# Tuning an antibody against an AlpA family phage regulatory protein

The chemical problem here is a mixed surface. The target, an AlpA family phage regulatory protein from Xanthomonas, presents aromatic and aliphatic helix residues beside loops carrying acids and arginines. An antibody Fv has to cover the greasy parts without stranding polar groups away from water.

Target sequence: MTNNDPRASRLINSEATACLVGVALNTLAALVREGDFPAPIRLGPRATFYDRDAVRAWLDYQRDARGTVRRSPGRRSAA

Starting Fv: VH: EVQLVESGGGLVQPGGSLRLSCAASEFTLSLYNMSWVRQAPGKGLEWVSVILVLDFTHYADSVKGRFTISRDSSKNTLYLQMNSLRAEDTAVYYCARLRTPYAFHYWGQGTLVTVSS VL: DIQMTQPPSPLFASVGDRVTITCRASQSIKKLLAWYQQKPGKAPKLLIYKASTLYSGVPSRFSGSGSETEFTLTISSLQPDDFATYYCQQSRRHPLTFGQGTKVEIK

Computed backbone of the complex, before any changes:
Amino acid sequence: MTNNDPRASRLINSEATACLVGVALNTLAALVREGDFPAPIRLGPRATFYDRDAVRAWLDYQRDARGTVRRSPGRRSAA
Amino acid sequence: EVQLVESGGGLVQPGGSLRLSCAASEFTLSLYNMSWVRQAPGKGLEWVSVILVLDFTHYADSVKGRFTISRDSSKNTLYLQMNSLRAEDTAVYYCARLRTPYAFHYWGQGTLVTVSS
Amino acid sequence: DIQMTQPPSPLFASVGDRVTITCRASQSIKKLLAWYQQKPGKAPKLLIYKASTLYSGVPSRFSGSGSETEFTLTISSLQPDDFATYYCQQSRRHPLTFGQGTKVEIK
């Protein structure tokens, strides 16, 4: 069970979230504070996390081309 | 309060060009997905284009290759460059802010574009 | 493209009626559906998003339900201010698409 527990891999911190999205930490903070981004999960005063699946869904929507698969940005010059 | 003010509409001949502007106030435009939605006289709503937070753009097939959405963060303004205009492009054009879960929360009052000989 | 279909317009109703407007998606959009109200000469106004979440400032007589492909907007007791055209809109995939609208008219 624990080897396959999806909850153990779902939460990511702010640094990992900014890396996944491809923005600076202060840009992520601005998106969370006043912009359009999935709500953070606060587990304590300094324990802010994000649902990785929600962040990935948000990112996929940004890049969506009607479900047409695009090659990874690292393999093409276009983003 | 959040405001979106469109401008630049008018009468133009087929094949002509027009640039619409949408000035945003009380929010940072570049932190949101921004869209153009149009409505032909007496008809329903038709999504035209979106520019997303990460600068990806999407267009309706009916305007792809002719229209270009862009923004200028220093002026907090969204643009729609419309080229090779056709009669079927005649509509009121709304600027709208798209927010997760991707509904249009704020709309401007619209600017009329009439494409006629 | 995901096509959004609303039943034939207009829908005739009287003040005080319970009014139900339906919207069908050509493929699953989960709960990624919004409802808008529009009056002549005015911009659309958001009522409901995420299928059932009431937007701030919208009267509680409005409610939404549904998921996947079948959705409804309900006005529990129609008021004079509610005679308008109602649009559904999916946000699961680009291009974003609207239903053709349902006009609620006085009977």

Numbering is sequential along each chain, not by an antibody scheme. Every structure, gain, loss and tie below is computed, not measured. Each mutant is built on, and compared with, the best design so far, called the parent sequence.

## The rim around target Y61 and Q62

The predicted effect of heavy-chain F56A and Y102E with light-chain H94F is neutral. The alanine keeps the phenylalanine's contact with target R63 but not Q62, the glutamate leaves target Y61, and light-chain F94 only grazes that ring. The pose moves and hydrogen bonds to target D36 and Q62 disappear, so the contacts don't explain the tie.

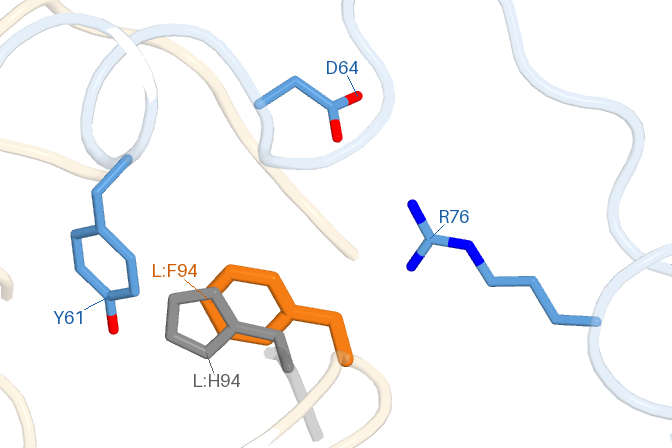
Light-chain H94F near target Y61, D64 and R76, with the old side chain gray, the new one orange and target residues blue. Only one of the repeated predictions is pictured each time, with dashes for its possible hydrogen bonds; the text goes by what most predictions agree on, which may be fewer bonds.

For heavy-chain L52N, Y59F and Y102F, the prediction is no change. Asparagine trades the leucine's packing on target Y61 for a hydrogen bond to the Q62 backbone, while neither phenylalanine makes steady contact. The Fv shifts, and new contacts with target R71 and Y61 may offset lost bonds to D36 and Q62.

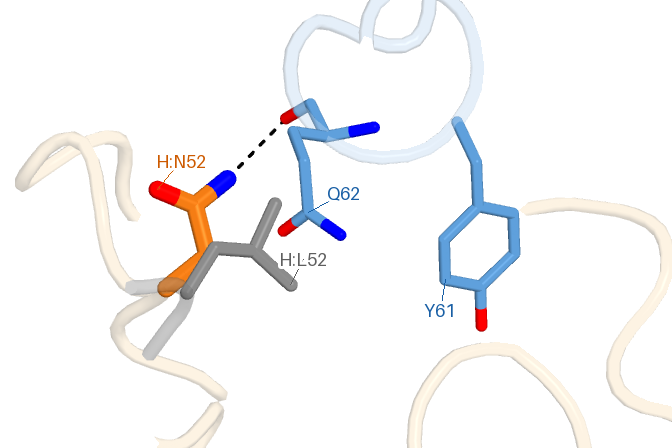
Heavy-chain L52N beside target Y61 and Q62.

Heavy-chain L98K with light-chain S91I and H94D gives weaker predicted binding than the parent sequence. All three original residues lie against or near target Y61, and the mutant cannot be placed reliably. Two new charges around an aromatic ring may be costly, though no mutation is isolated.

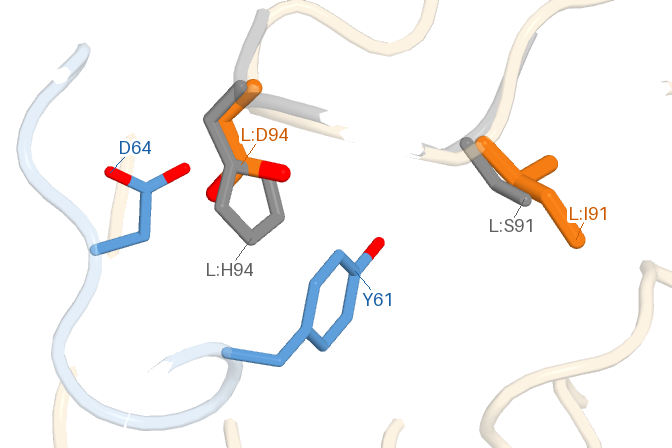
Light-chain H94D and S91I near target Y61 and D64, with the mutant overlaid on the parent's pose.

Heavy-chain H58A has no appreciable computed effect. The histidine rests on target D64; after a shift in pose, the alanine and heavy-chain L52 meet A65 instead, apparently an even trade.

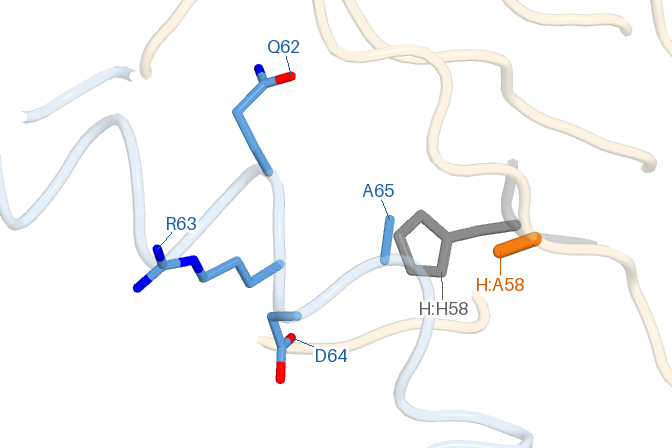
Heavy-chain H58A alongside target Q62 through A65.

The modelled verdict on light-chain P95Q is a tie. The proline has no steady contact, and glutamine merely brushes target R66. As the pose adjusts, light-chain H94 bonds to the target Y61 backbone while heavy-chain R99 leaves D36.

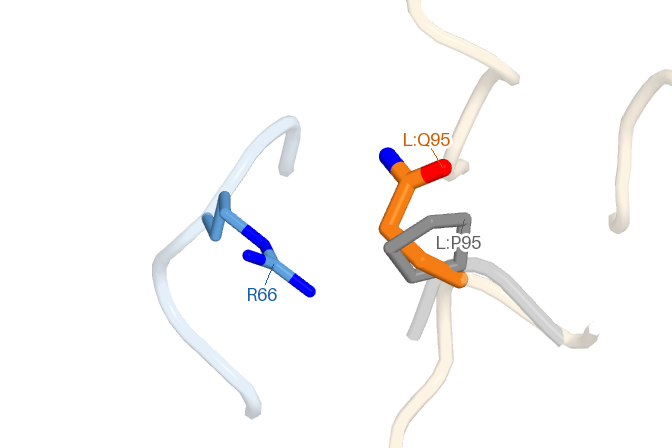
Light-chain P95Q near target R66, with the old binder overlaid on the new pose.

Heavy-chain F56N produces tighter predicted binding. The CDR-H2 phenylalanine lies across target Q62 and R63, whereas asparagine hydrogen-bonds to the Q62 backbone. Where a helix ends, backbone carbonyls often lack partners, so a small donor plausibly suits this spot better than a ring. F56N joins the parent sequence.

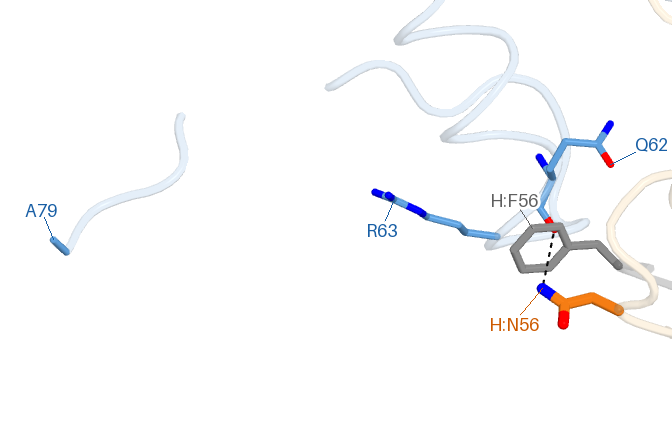
Heavy-chain F56N with target Q62, R63 and A79.

## The target's E34 to D36 turn and its surroundings

The predicted effect of heavy-chain L31F and L52M with light-chain H94Y is strongly unfavorable. In the parent, heavy-chain L31 nestles against target A30, L31 and E34, while the other two positions contact Y61. No dependable pose emerges, so crowding by the larger side chains is only a guess.

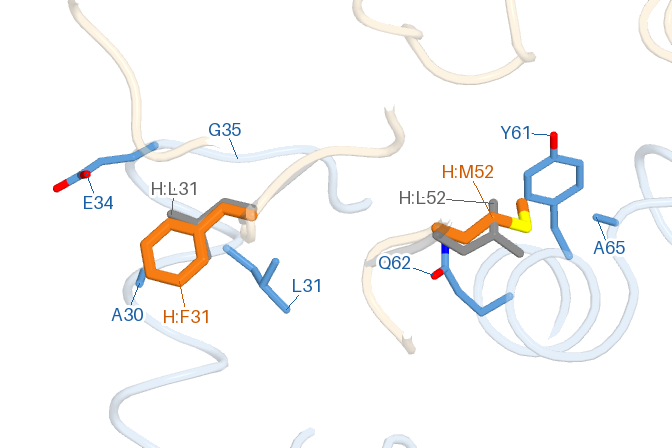
Heavy-chain L31F and L52M near target A30, L31, E34, Y61 and Q62, with the mutant overlaid on the parent's pose.

For heavy-chain Y32F, the prediction is a gain. Both rings lie over target E34, G35 and D36, but phenylalanine gives up the tyrosine's hydrogen bond to the E34 backbone. Perhaps that bond never repays the cost of stripping water from the hydroxyl. Y32F is carried forward.

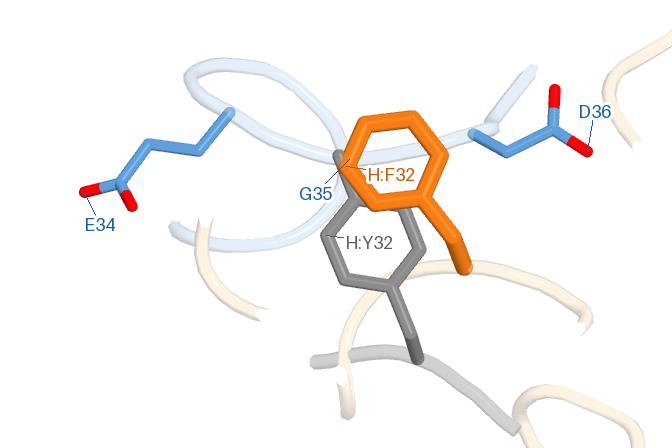
Heavy-chain Y32F over target E34, G35 and D36.

Heavy-chain H58A, tested on this updated parent, yields equivalent predicted binding. Here histidine bonds to the backbone of target D64 and A65, and alanine retains only packing on A65. Those hydrogen bonds seem to add little net benefit.

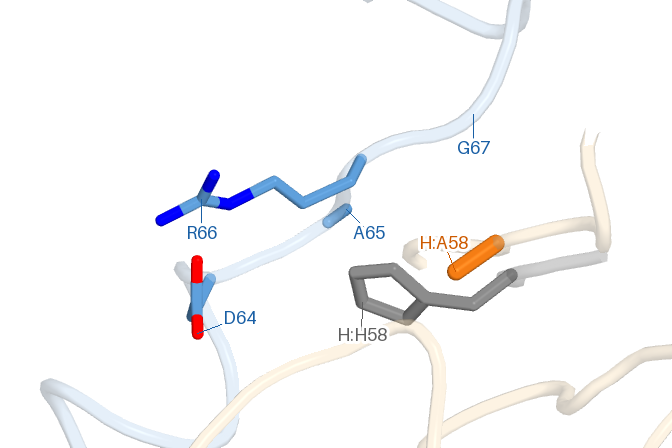
Heavy-chain H58A beside target D64 through G67.

Heavy-chain L31F, T100H and Y102W have a sharply negative computed effect. Phenylalanine keeps the leucine's contacts, but histidine loses the threonine's side-chain bond to target D36, keeping only the backbone one. In the shifted pose, tryptophan leaves target Y61 and light-chain H94 stops bonding to it. L31F has now appeared in two large losses, though never alone.

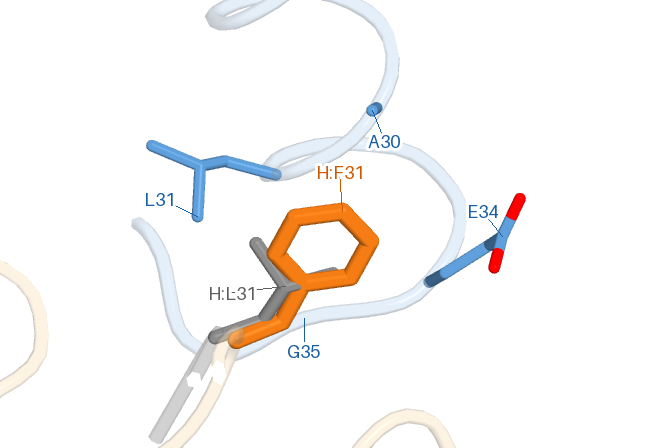
Heavy-chain L31F against target A30, L31, E34 and G35.

The modelled verdict on heavy-chain F32D, D55S and R99I is a large loss. Aspartate scarcely reaches the turn that phenylalanine covers, while the other two positions make little or no contact before or after. The pose moves, and heavy-chain L31 and N33 lose their bonds to target D36. Adding an acid and removing a base beside target E34 and D36 probably creates repulsion.

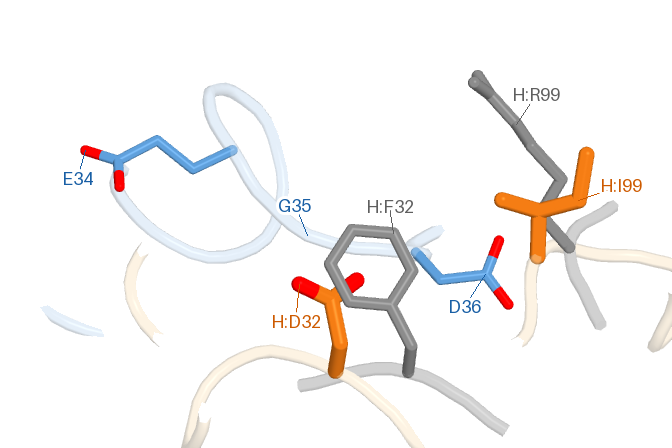
Heavy-chain F32D and R99I near target E34, G35 and D36.

## The periphery and the helix holding target Y61

Light-chain K30R leaves predicted binding equivalent to the parent's. Neither residue steadily touches the target, and the charge is conserved.

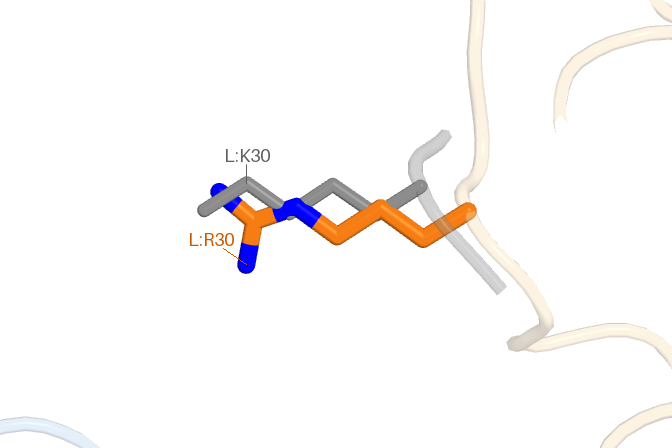
Light-chain K30R, with no target residue close enough to draw.

The predicted effect of heavy-chain N56D is unfavorable. Aspartate matches asparagine in size but cannot donate a hydrogen bond, and the link to the target Q62 backbone vanishes, as does the heavy-chain N33 bond to D36. This supports the idea that the position rewards a donor.

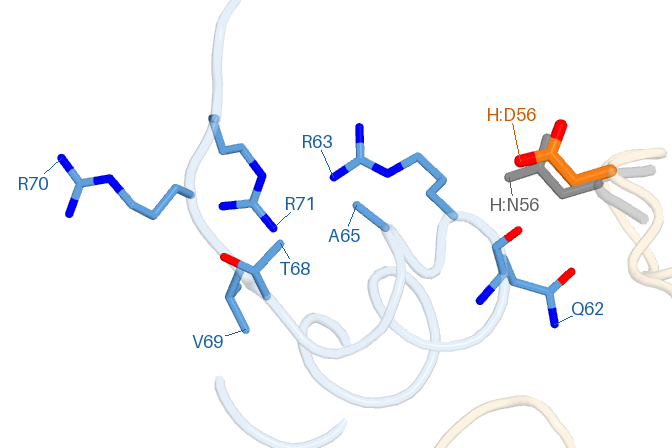
Heavy-chain N56D among target Q62, R63, A65 and T68 through R71.

For heavy-chain P101Y with light-chain S91V and H94F, the prediction is an improvement. Where proline makes no steady contact, tyrosine bonds to the target A57 backbone and lies against A57 and Y61. Heavy-chain T100 gains target W58, Y61 and Q62 as partners, while heavy-chain Y102 leaves Y61. Light-chain V91 grazes target Y61 as serine did, and F94 keeps the histidine's packing without its hydrogen bond. Fuller coverage of the helix is a likely explanation, but the credit belongs to the trio, and all three enter the parent sequence.

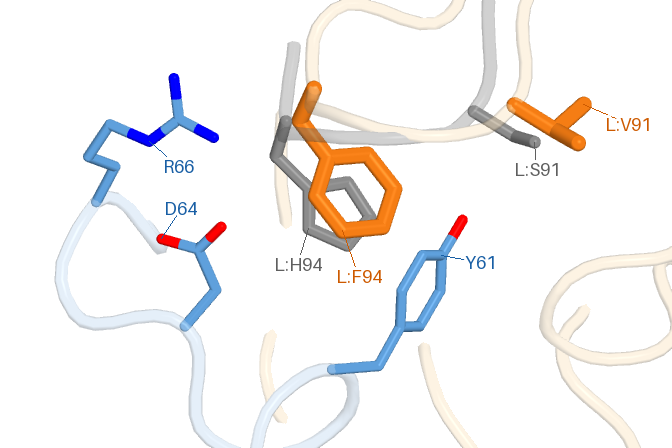
Light-chain H94F and S91V near target Y61, D64 and R66.

Heavy-chain T57I gives about the same predicted binding. Either side chain only skims target G67, T68 and V69, so the extra hydrophobic surface seems to have little to bury. Heavy-chain L52 slips off target Y61.

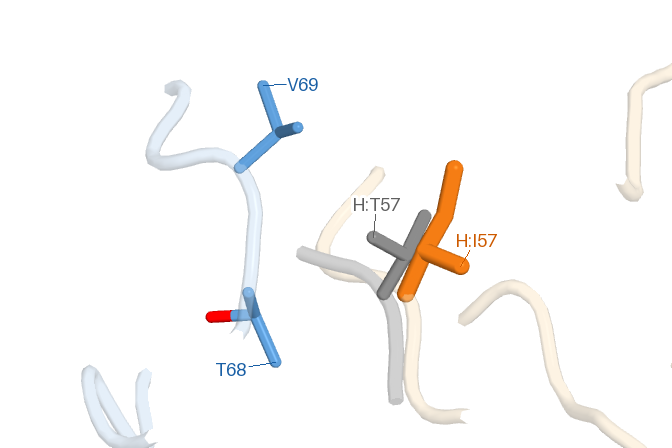
Heavy-chain T57I near target T68 and V69.

Light-chain L96W has a severely unfavorable computed effect. Leucine just reaches target Y61, whereas tryptophan makes no steady contact. The pose shifts and, despite new contacts elsewhere, heavy-chain L31, F32 and N33 all lose contacts with target D36. This position typically sits between the variable domains, so a bulky ring may distort the binding surface.

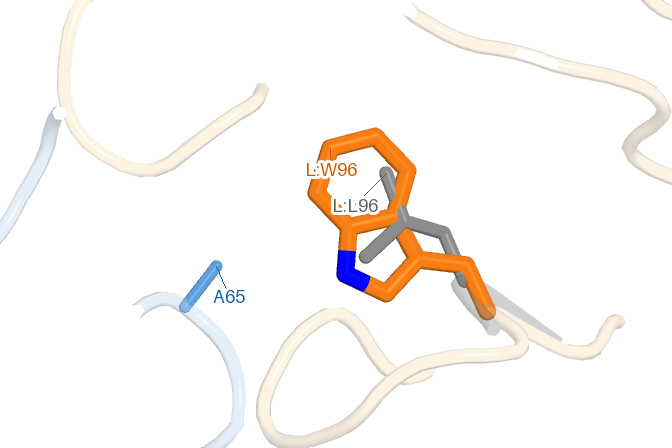
Light-chain L96W near target A65, with the old binder overlaid on the new pose.

The modelled verdict on heavy-chain L98Y is no change. Tyrosine replaces a glancing contact with packing and a hydrogen bond to target Y61. Around target D36, heavy-chain V53 and R99 gain contact as F32 loses it. The contacts don't reveal why this brings no benefit.

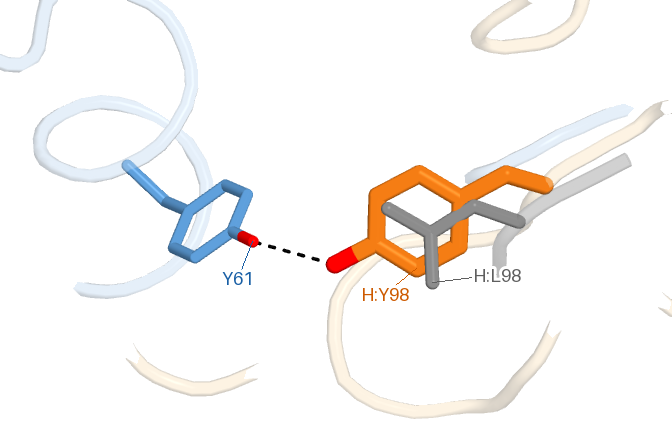
Heavy-chain L98Y beside target Y61.

Heavy-chain S30D and H58A with light-chain R92G produce comparable predicted binding. Heavy-chain position 30 stays out of contact, and light-chain position 92 remains marginal to target Y61. Alanine exchanges target D64 and R66 for A65, and light-chain R93 no longer sits near the like-charged R66, but heavy-chain L52 loses target Y61. These changes may cancel.

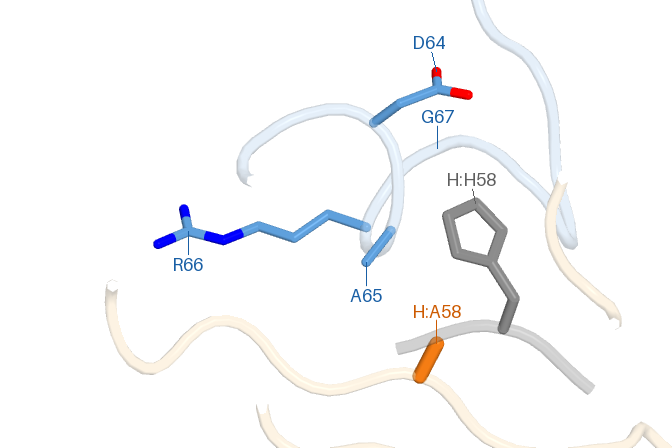
Heavy-chain H58A next to target D64 through G67.

## The whole interface

The best design carries heavy-chain Y32F, F56N and P101Y with light-chain S91V and H94F. It is predicted to bind far better than the starting Fv, with a confidently modelled interface.

Final Fv: VH: EVQLVESGGGLVQPGGSLRLSCAASEFTLSLFNMSWVRQAPGKGLEWVSVILVLDNTHYADSVKGRFTISRDSSKNTLYLQMNSLRAEDTAVYYCARLRTYYAFHYWGQGTLVTVSS VL: DIQMTQPPSPLFASVGDRVTITCRASQSIKKLLAWYQQKPGKAPKLLIYKASTLYSGVPSRFSGSGSETEFTLTISSLQPDDFATYYCQQVRRFPLTFGQGTKVEIK

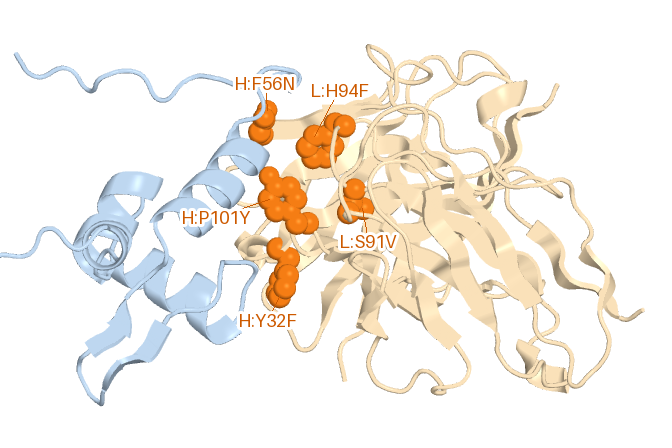
The final complex, with the target pale blue, the binder pale orange and side chains that differ from the start as orange spheres.

At the target's E34 to D36 turn, the predictions favor leucine at heavy-chain 31 and a plain aromatic ring at 32. Heavy-chain N33 and T100 supply hydrogen bonds to target D36, and R99 supplies a salt bridge.

Along the target helix from A57 to Q62, the favored design uses hydrophobic packing from heavy-chain L52, V53, L54 and Y101 and light-chain F94. At the helix end, the predictions prefer a small neutral donor, heavy-chain N56, facing the target backbone. Heavy-chain 57 and 58 and light-chain 30 tolerate the substitutions tried.

The predictions argue against aspartate at heavy-chain 56 and tryptophan at light-chain 96. More tentatively, since these appear only in combinations, they discourage extra bulk at heavy-chain 31 and 100, an acid facing the target's acidic turn, and clustered charges around target Y61.